# Computed mutations in a three-tryptophan site on a betaproteobacterial transmembrane protein

The target is a transmembrane protein from Betaproteobacteria, and the sequence shown may be only one of its domains. Its site poses a mixed chemical problem. W62, W111 and W120 offer broad aromatic surface, with L110 and I123 adding greasy patches. Around them lie a loop, D58 to S63, with exposed backbone polar groups, and several charges: D58, R60, K69, R108 and R113. A binder must cover the greasy surface without leaving the polar groups and charges poorly matched.

The binder is a 78-residue helical miniprotein that meets this site mainly through helices 3 and 4. All structures and outcomes here are computer predictions; no assay has tested them.

Target sequence: MPSTHLLDTIALPAGMIWQDEFDWSPAVSAQDYSVTGALIIDAGLRQAGRPITLSANDTRGWSGMTRTKVQALRALAAVPGATYPLQLADGRSFTVAFRPGDEPITARQLWDRELPPADWPYIVTLRLIEI

Starting binder sequence: SDEIEAEFKAFLEKRGYSPEKAKALFIQAAKKEGSKIKSNLDVQAEVFKLLYENGIKGLDEDAMSAGVMFFEDILEQQ

Predicted complex (target, then binder):
């Protein structure tokens, strides 16, 4: 079993937590009422689009990475239309893309410094989506 | 736990840094930041900052992860 998560060829800290693992359901349904007032539920299954947000929070986990690794992740996110293999530390595997929208990667310095060197620690959130 | 502490000690010793000095810096940081410490991340940031200022640079992700687990064990003893 891997001791880290792996996104493409980039190892991610095992302490990153899948924050929205249980916030999404493949089952979707619509409800309506018949002309007699009976509840009608129409259900289906989503085929893709499961969010995978990897981060740590204030009380659990760890998402610290060097500035160099953050730049490598940004380079992956910059490739239009690209998908990548993701293997979580628990062995589960997914095909993912960086989530469309404003910020697929959020990174802040663990503590602030001007002109941070390549080895400077950043706290990272990754926003991915299963394809 | 003893395994987590041993792993972090081995990392520091491999780089020529004293595990006892690192623990002393953690205790110093916890004392100094007492009522200001709001989360594990605040403590970890201060500890890594002190380690960096005292000559441990270029922490890789494995070392940071091991150090986090070690310092979390200390915090749980409060």
């Amino acid at each position: 079993m891997p001791s880290t998560h792996l996104l493409d060829t980039i190892a991610l800290p095992a302490g990153m937590i899948w924050q929205d693992e249980f916030d999404w359901s493949p089952a979707v349904s619509a409800q309506d009422y018949s002309v007699t007032g009976a509840l009608i539920i129409d259900a289906g299954l989503r085929q893709a689009g499961r969010p995978i947000t990897l981060s740590a929070n204030d009380t659990r986990g760890w998402s610290g990475m060097t500035r160099t690794k953050v730049q490598a992740l940004r380079a992956l996110a910059a490739v239009p239309g690209a998908t990548y293999p993701l293997q979580l530390a628990d062995g589960r595997s997914f095909t993912v893309a960086f989530r469309p929208g404003d910020e697929p990667i959020t990174a802040r310095q663990l503590w602030d410094r001007e002109l941070p060197p390549a080895d400077w620690p950043y706290i990272v959130t990754l926003r991915l989506i299963e394809i | 736990s003893d395994e987590i502490e041993a792993e972090f000690k081995a990392f520091l010793e491999k780089r020529g840094y004293s595990p006892e000095k690192a623990k002393a810096l953690f205790i110093q940081a916890a004392k100094k930041e007492g009522s200001k410490i709001k989360s594990n991340l605040d403590v970890q940031a201060e500890v890594f900052k002190l380690l960096y200022e005292n000559g441990i640079k270029g922490l890789d992700e494995d070392a940071m992860s091991a150090g986090v687990m070690f310092f979390e064990d200390i915090l749980e003893q409060q």

## 1. A45N

The first candidate carries the mutation A45N in helix 3, and it is a poorer predicted binder than the starting design. The binder's A45 rests against target L110. With N45, the model finds no placement it can trust, so the new contacts are unknown. A likely reason is that a polar amide suits this greasy neighbor less well than a small methyl group. The starting design remains the best so far.

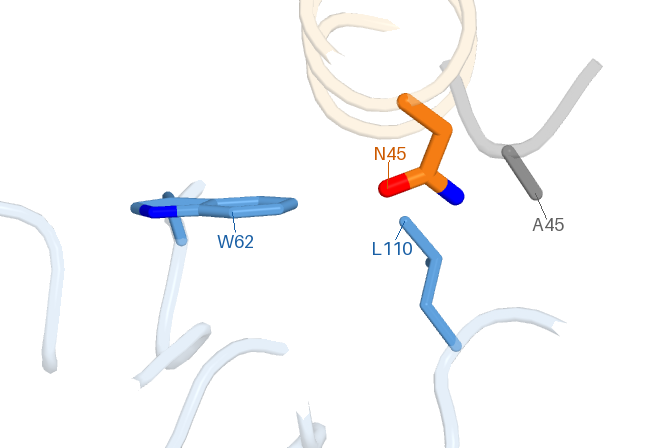
Mutation A45N near target W62 and L110, with the old side chain gray, the new one orange and the target residues blue. Here and below, any dashes link polar atoms that lie close in one sampled model; the text counts only contacts that most of the models share.

## 2. K49V

This candidate has one mutation, K49V, also in helix 3. Predicted affinity is higher, and V49 is carried forward. Both K49 and V49 lie against target W111, so the partner is unchanged while the side chain loses its charge and becomes greasy, which plausibly suits an aromatic surface better. The binder also shifts: Q44 gains a hydrogen bond to the backbone of target G61, while F48 loses its contacts with L110 and W111. The gain may therefore not belong to position 49 alone.

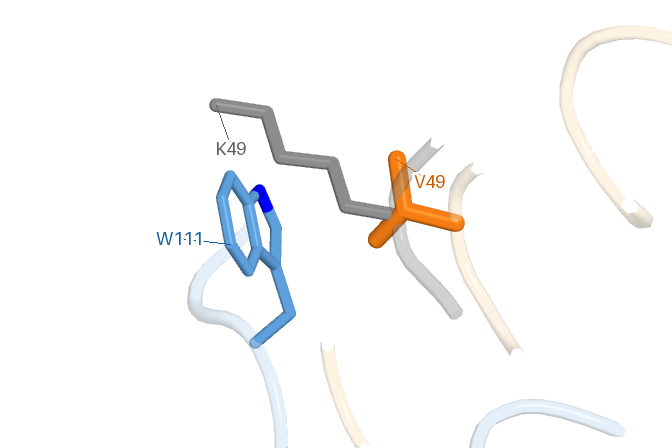
Mutation K49V beside target W111.

## 3. A45I and V49R

Two helix 3 mutations, A45I and V49R, are added to the best design so far. Together they are predicted to impair binding, and neither is kept. I45 touches target W62, L110 and I123, whereas A45 touches L110 and W111. R49 still lies against W111, but brings back a positive charge. The pose moves again, and Q44 loses its hydrogen bond to the G61 backbone. That loss may contribute, though the pair doesn't reveal which mutation is responsible.

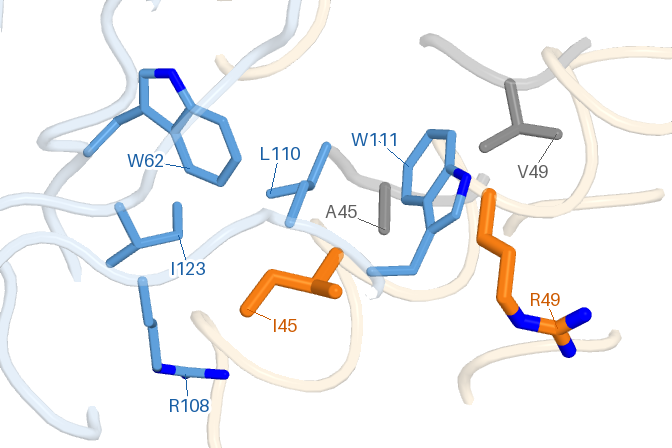
Mutations A45I and V49R near target W62, R108, L110, W111 and I123.

## 4. R15Y and S65N

This candidate combines R15Y in helix 1 with S65N in helix 4. It is a better predicted binder and becomes the best design so far. Position 15 has no steady contact with the target before or after the change. At position 65, serine only grazes target G61 and W62, while N65 forms a hydrogen bond to the W62 backbone. That new bond is a reasonable explanation, since asparagine's amide reaches farther than serine's hydroxyl, but R15Y is not tested separately.

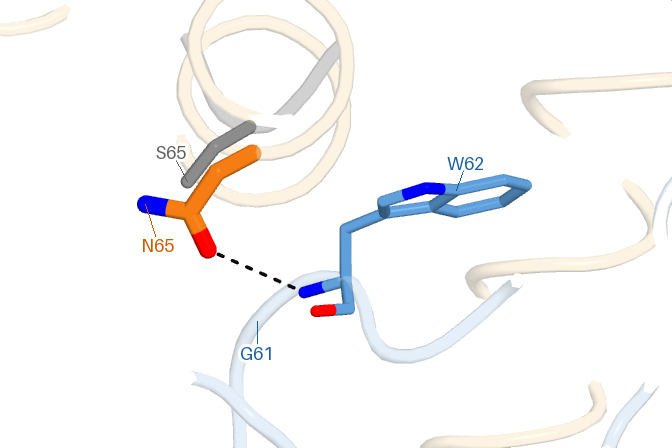
Mutation S65N near target G61 and W62.

## 5. Q44I and D62G

The mutations here are Q44I in helix 3 and D62G in helix 4. Predicted affinity decreases sharply, and the best design so far stands. Q44 is a busy residue: it hydrogen-bonds to the backbone of target G61 and S63 and to the S63 side chain, while lying against W62 and L110. D62 has no steady target contact. Isoleucine cannot form side-chain hydrogen bonds, which may explain much of the loss, but the variant's pose is uncertain and D62G may also contribute.

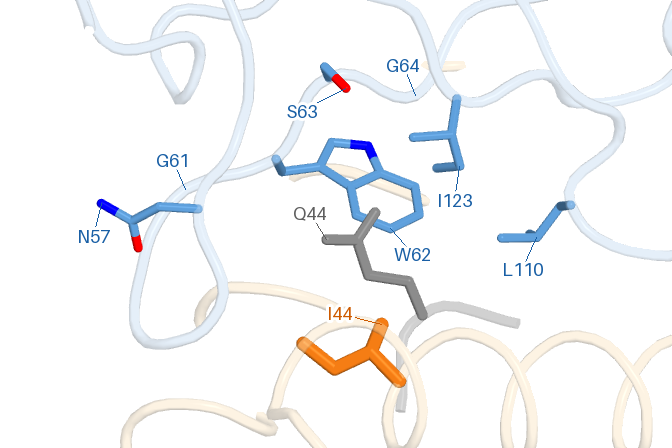
Mutation Q44I near target N57, G61, W62, S63, G64, L110 and I123.

## 6. A45L and F48Y

A45L and F48Y, both in helix 3, make up this candidate. The pair is predicted to improve binding and is carried forward. L45 keeps the contacts of A45 with target L110 and W111, using a larger greasy side chain. F48 touches W62, W120 and P121; Y48 keeps these and adds L110 and W111. Fuller coverage of the greasy surface is the likely benefit, although the two contributions cannot be separated.

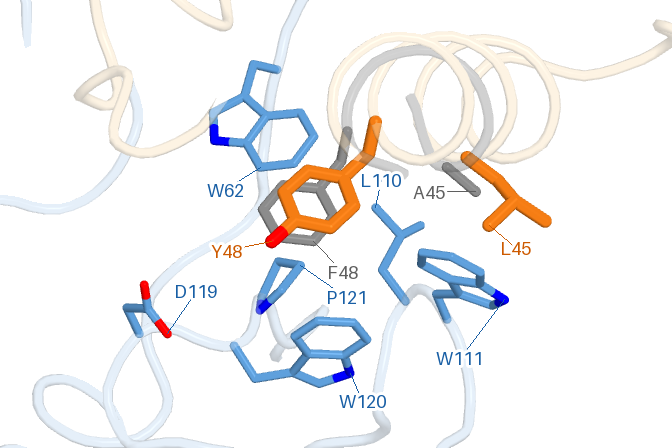
Mutations A45L and F48Y near target W62, L110, W111, D119, W120 and P121.

## 7. L45R and Y52K

This candidate places two positive charges in helix 3 through L45R and Y52K. It is expected to reduce affinity strongly, so L45 and Y52 stay. R45 gains a hydrogen bond to the L110 backbone but loses contact with target W111 and sits close to R108. Y52 lies against W111 and W120, whereas K52 has neither contact and sits near R113. Repulsion between like charges, along with lost aromatic coverage, probably outweighs the new hydrogen bond.

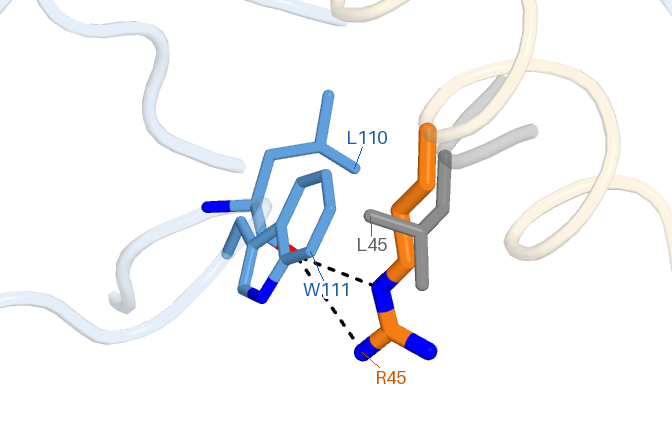
Mutation L45R near target L110 and W111.

## 8. N40D and N65Y

N40D in helix 3 is paired with N65Y in helix 4. The result is a much poorer predicted binder, and both asparagines remain. N40 contacts target D58 and T59 and hydrogen-bonds to the T59 backbone. D40 still touches both residues but loses that bond and puts a negative charge beside D58. Y65 touches G61 and W62 without the hydrogen bond that N65 makes to the W62 backbone. Charge repulsion at position 40 is a plausible cause, but the shared loss cannot be divided.

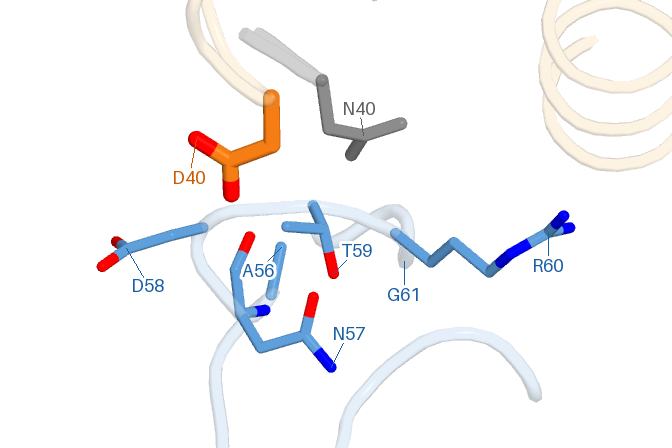
Mutation N40D near target A56, N57, D58, T59, R60 and G61.

## 9. N40K

Here N40K is the only mutation. Predicted affinity is much lower, and N40 is retained. The model gives no reliable position for the lysine, so it is unclear whether K40 approaches D58. What is at stake is N40's hydrogen bond to the target's T59 backbone and its contacts with D58 and T59. Lysine is longer and charged, and may fit this spot less well than a compact, neutral amide.

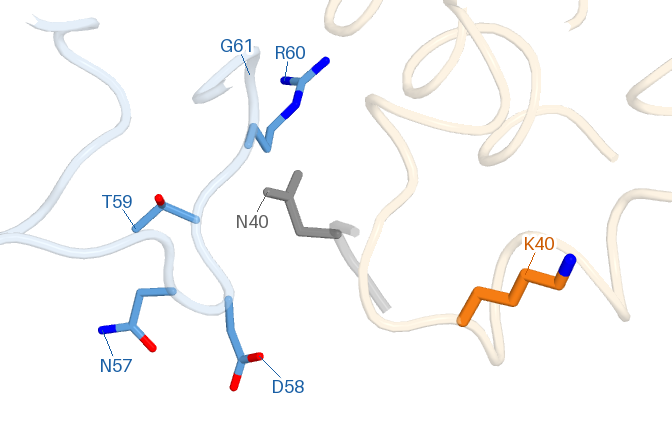
Mutation N40K, laid onto the earlier design's pose, near target N57, D58, T59, R60 and G61.

## 10. E61N

This candidate has the single mutation E61N in helix 4. It is predicted to impair binding severely, and E61 stays in the best design so far. E61 forms a salt bridge with target K69 and touches P13 and W62. Asparagine has no negative charge with which to keep that salt bridge, the most direct explanation for the loss. The variant's own pose is too uncertain to show what else changes.

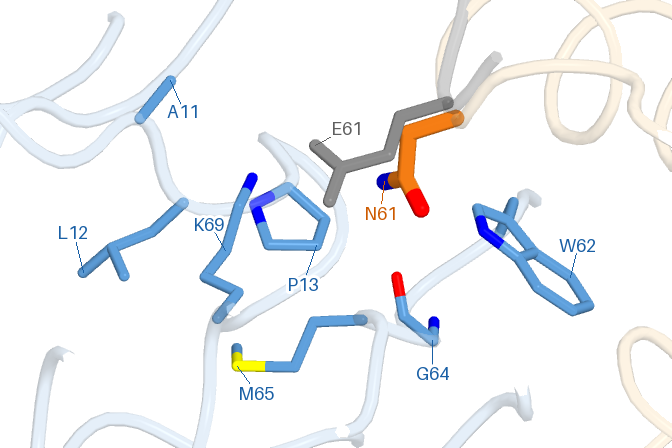
Mutation E61N, laid onto the earlier design's pose, near target A11, L12, P13, W62, G64, M65 and K69.

## 11. L41Q and Q44T

L41Q and Q44T alter two positions in helix 3. Together they cause a large drop in predicted affinity and are not carried forward. L41 covers target I123, a greasy pairing that a polar glutamine probably serves less well. Q44 bonds to the G61 and S63 backbone and the S63 side chain, and the shorter threonine may not reach them all. Neither new residue is placed with confidence, and the pair leaves their shares unresolved.

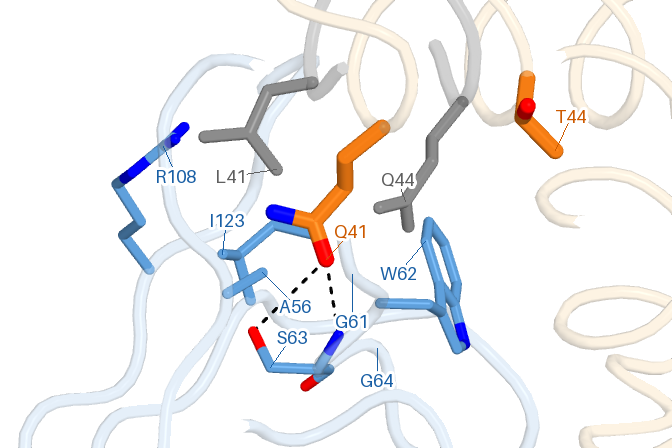
Mutations L41Q and Q44T near target A56, G61, W62, S63, G64, R108 and I123.

## 12. Q44R and V49R

Two arginines enter helix 3 through Q44R and V49R. This is a far poorer predicted binder, so the best design so far is unchanged. Q44 supplies its hydrogen bonds near target G61 and S63, while V49 lies against W111. Both replacements are bulkier and positively charged, a likely poor match for places held by a neutral amide and a small greasy side chain. No dependable pose shows where either arginine goes.

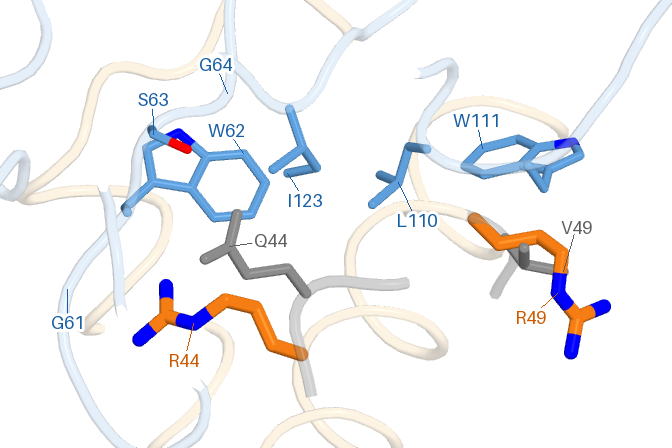
Mutations Q44R and V49R near target G61, W62, S63, G64, L110, W111 and I123.

## 13. M64Q and E72F

This candidate pairs M64Q with E72F, both in helix 4. Predicted affinity falls steeply, and neither mutation is kept. M64 lies against target W62, which Q64 only brushes. E72 forms a salt bridge with R60 and a hydrogen bond to the G61 backbone; F72 has no steady target contact. The neighboring D73 also loses its salt bridge with R60. Losing negative charge near R60 is a probable factor, though M64Q may add to the damage.

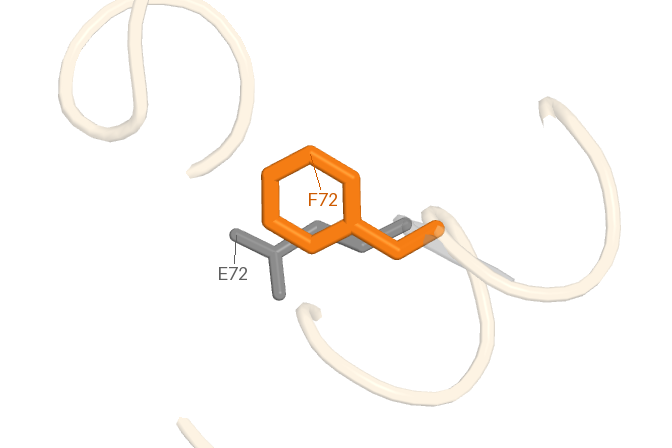
Mutation E72F, with the old binder laid onto the new pose and no target residue close enough to be drawn.

## 14. E61D and M64Q

E61D and M64Q are the two helix 4 mutations in this candidate. It is a poorer predicted binder, and the best design so far holds. D61 preserves the salt bridge with target K69 and gains a hydrogen bond to W62, but loses contact with P13. Q64 still lies against W62. Aspartate's shorter side chain may fit less well, yet the contacts largely survive and don't clearly explain the result.

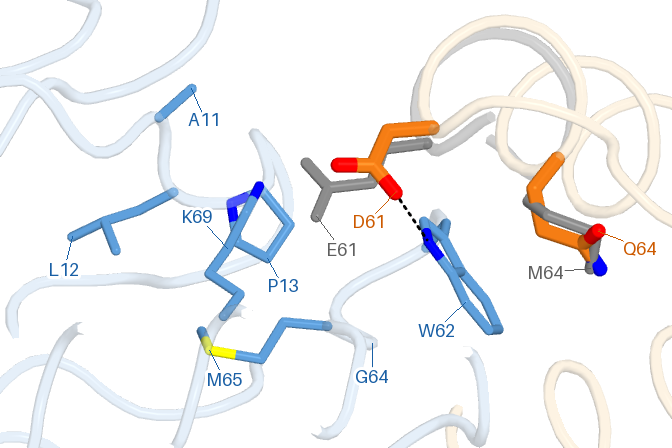
Mutations E61D and M64Q near target A11, L12, P13, W62, G64, M65 and K69.

## 15. E53D and E72P

This candidate joins E53D in helix 3 to E72P in helix 4. The pair is expected to reduce affinity greatly, and both glutamates stay. E53 makes only slight contact with target W111, while E72 has its salt bridge with R60 and hydrogen bond to the G61 backbone. Proline lacks the negative charge and tends to disrupt helices, so E72P is the likelier culprit. The uncertain pose and the accompanying E53D prevent a firm assignment.

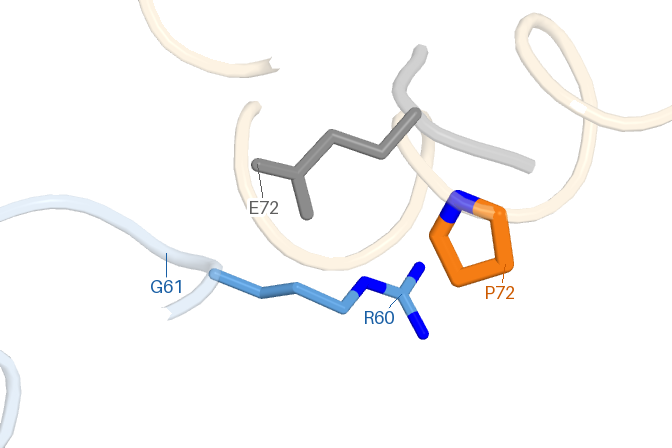
Mutation E72P, laid onto the earlier design's pose, near target R60 and G61.

## 16. M64V

M64V is the only mutation here. It makes a much poorer predicted binder, and M64 is retained. M64 lies against target W62. Valine is also greasy but shorter, so it may cover the tryptophan less fully. That single contact doesn't obviously account for so large a loss, and the variant's pose is unreliable.

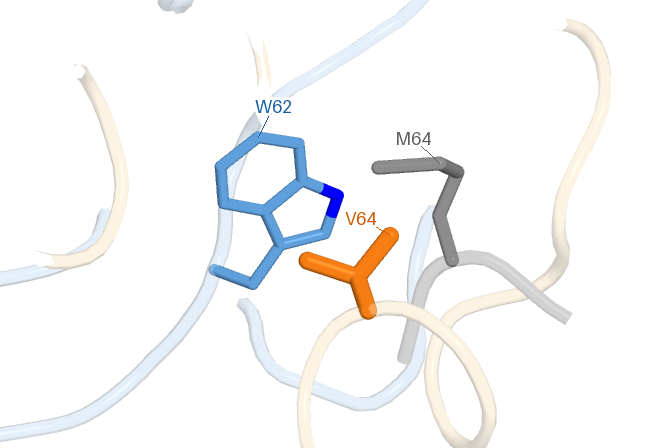
Mutation M64V near target W62.

## The final design

The overall best is the candidate with A45L and F48Y, which also carries K49V, R15Y and S65N from earlier rounds. Its predicted affinity is far higher than that of the starting design, and its modelled interface is confident.

Final binder sequence: SDEIEAEFKAFLEKYGYSPEKAKALFIQAAKKEGSKIKSNLDVQLEVYVLLYENGIKGLDEDAMNAGVMFFEDILEQQ

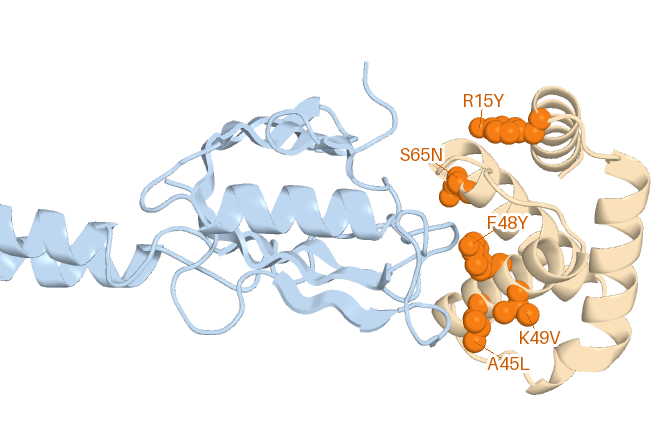
The whole final complex, with the target pale blue, the binder pale orange and the side chains that differ from the start shown as orange spheres.

## What this target wants from a binder

The predictions favor a greasy and aromatic face on helix 3. L41 covers target I123, L45 covers L110 and W111, V49 meets W111, and Y48 and Y52 spread over the tryptophans. Asparagine at 45 is unfavorable by itself. Arginine at 45 or 49 appears only in poorer candidates, always with a partner mutation.

Beside this face, the target loop favors neutral amides that reach its backbone: N40 at T59, Q44 at G61 and S63, and N65 at W62. Lysine at 40 is strongly unfavorable alone; aspartate there also fares badly, but alongside N65Y. Isoleucine, threonine and arginine at 44 all accompany large losses, each with a second mutation present.

Helix 4 calls for negative charge opposite the target's positive residues, with E61 facing K69 and E72 and D73 facing R60. E61N isolates the value of E61, whereas the evidence for E72 comes from paired mutations. M64 is best left as methionine over W62: valine alone is much poorer, while glutamine is tested only in pairs.

The features to avoid are positive charge near R108 and R113, negative charge beside D58, and polar replacements on the greasy face.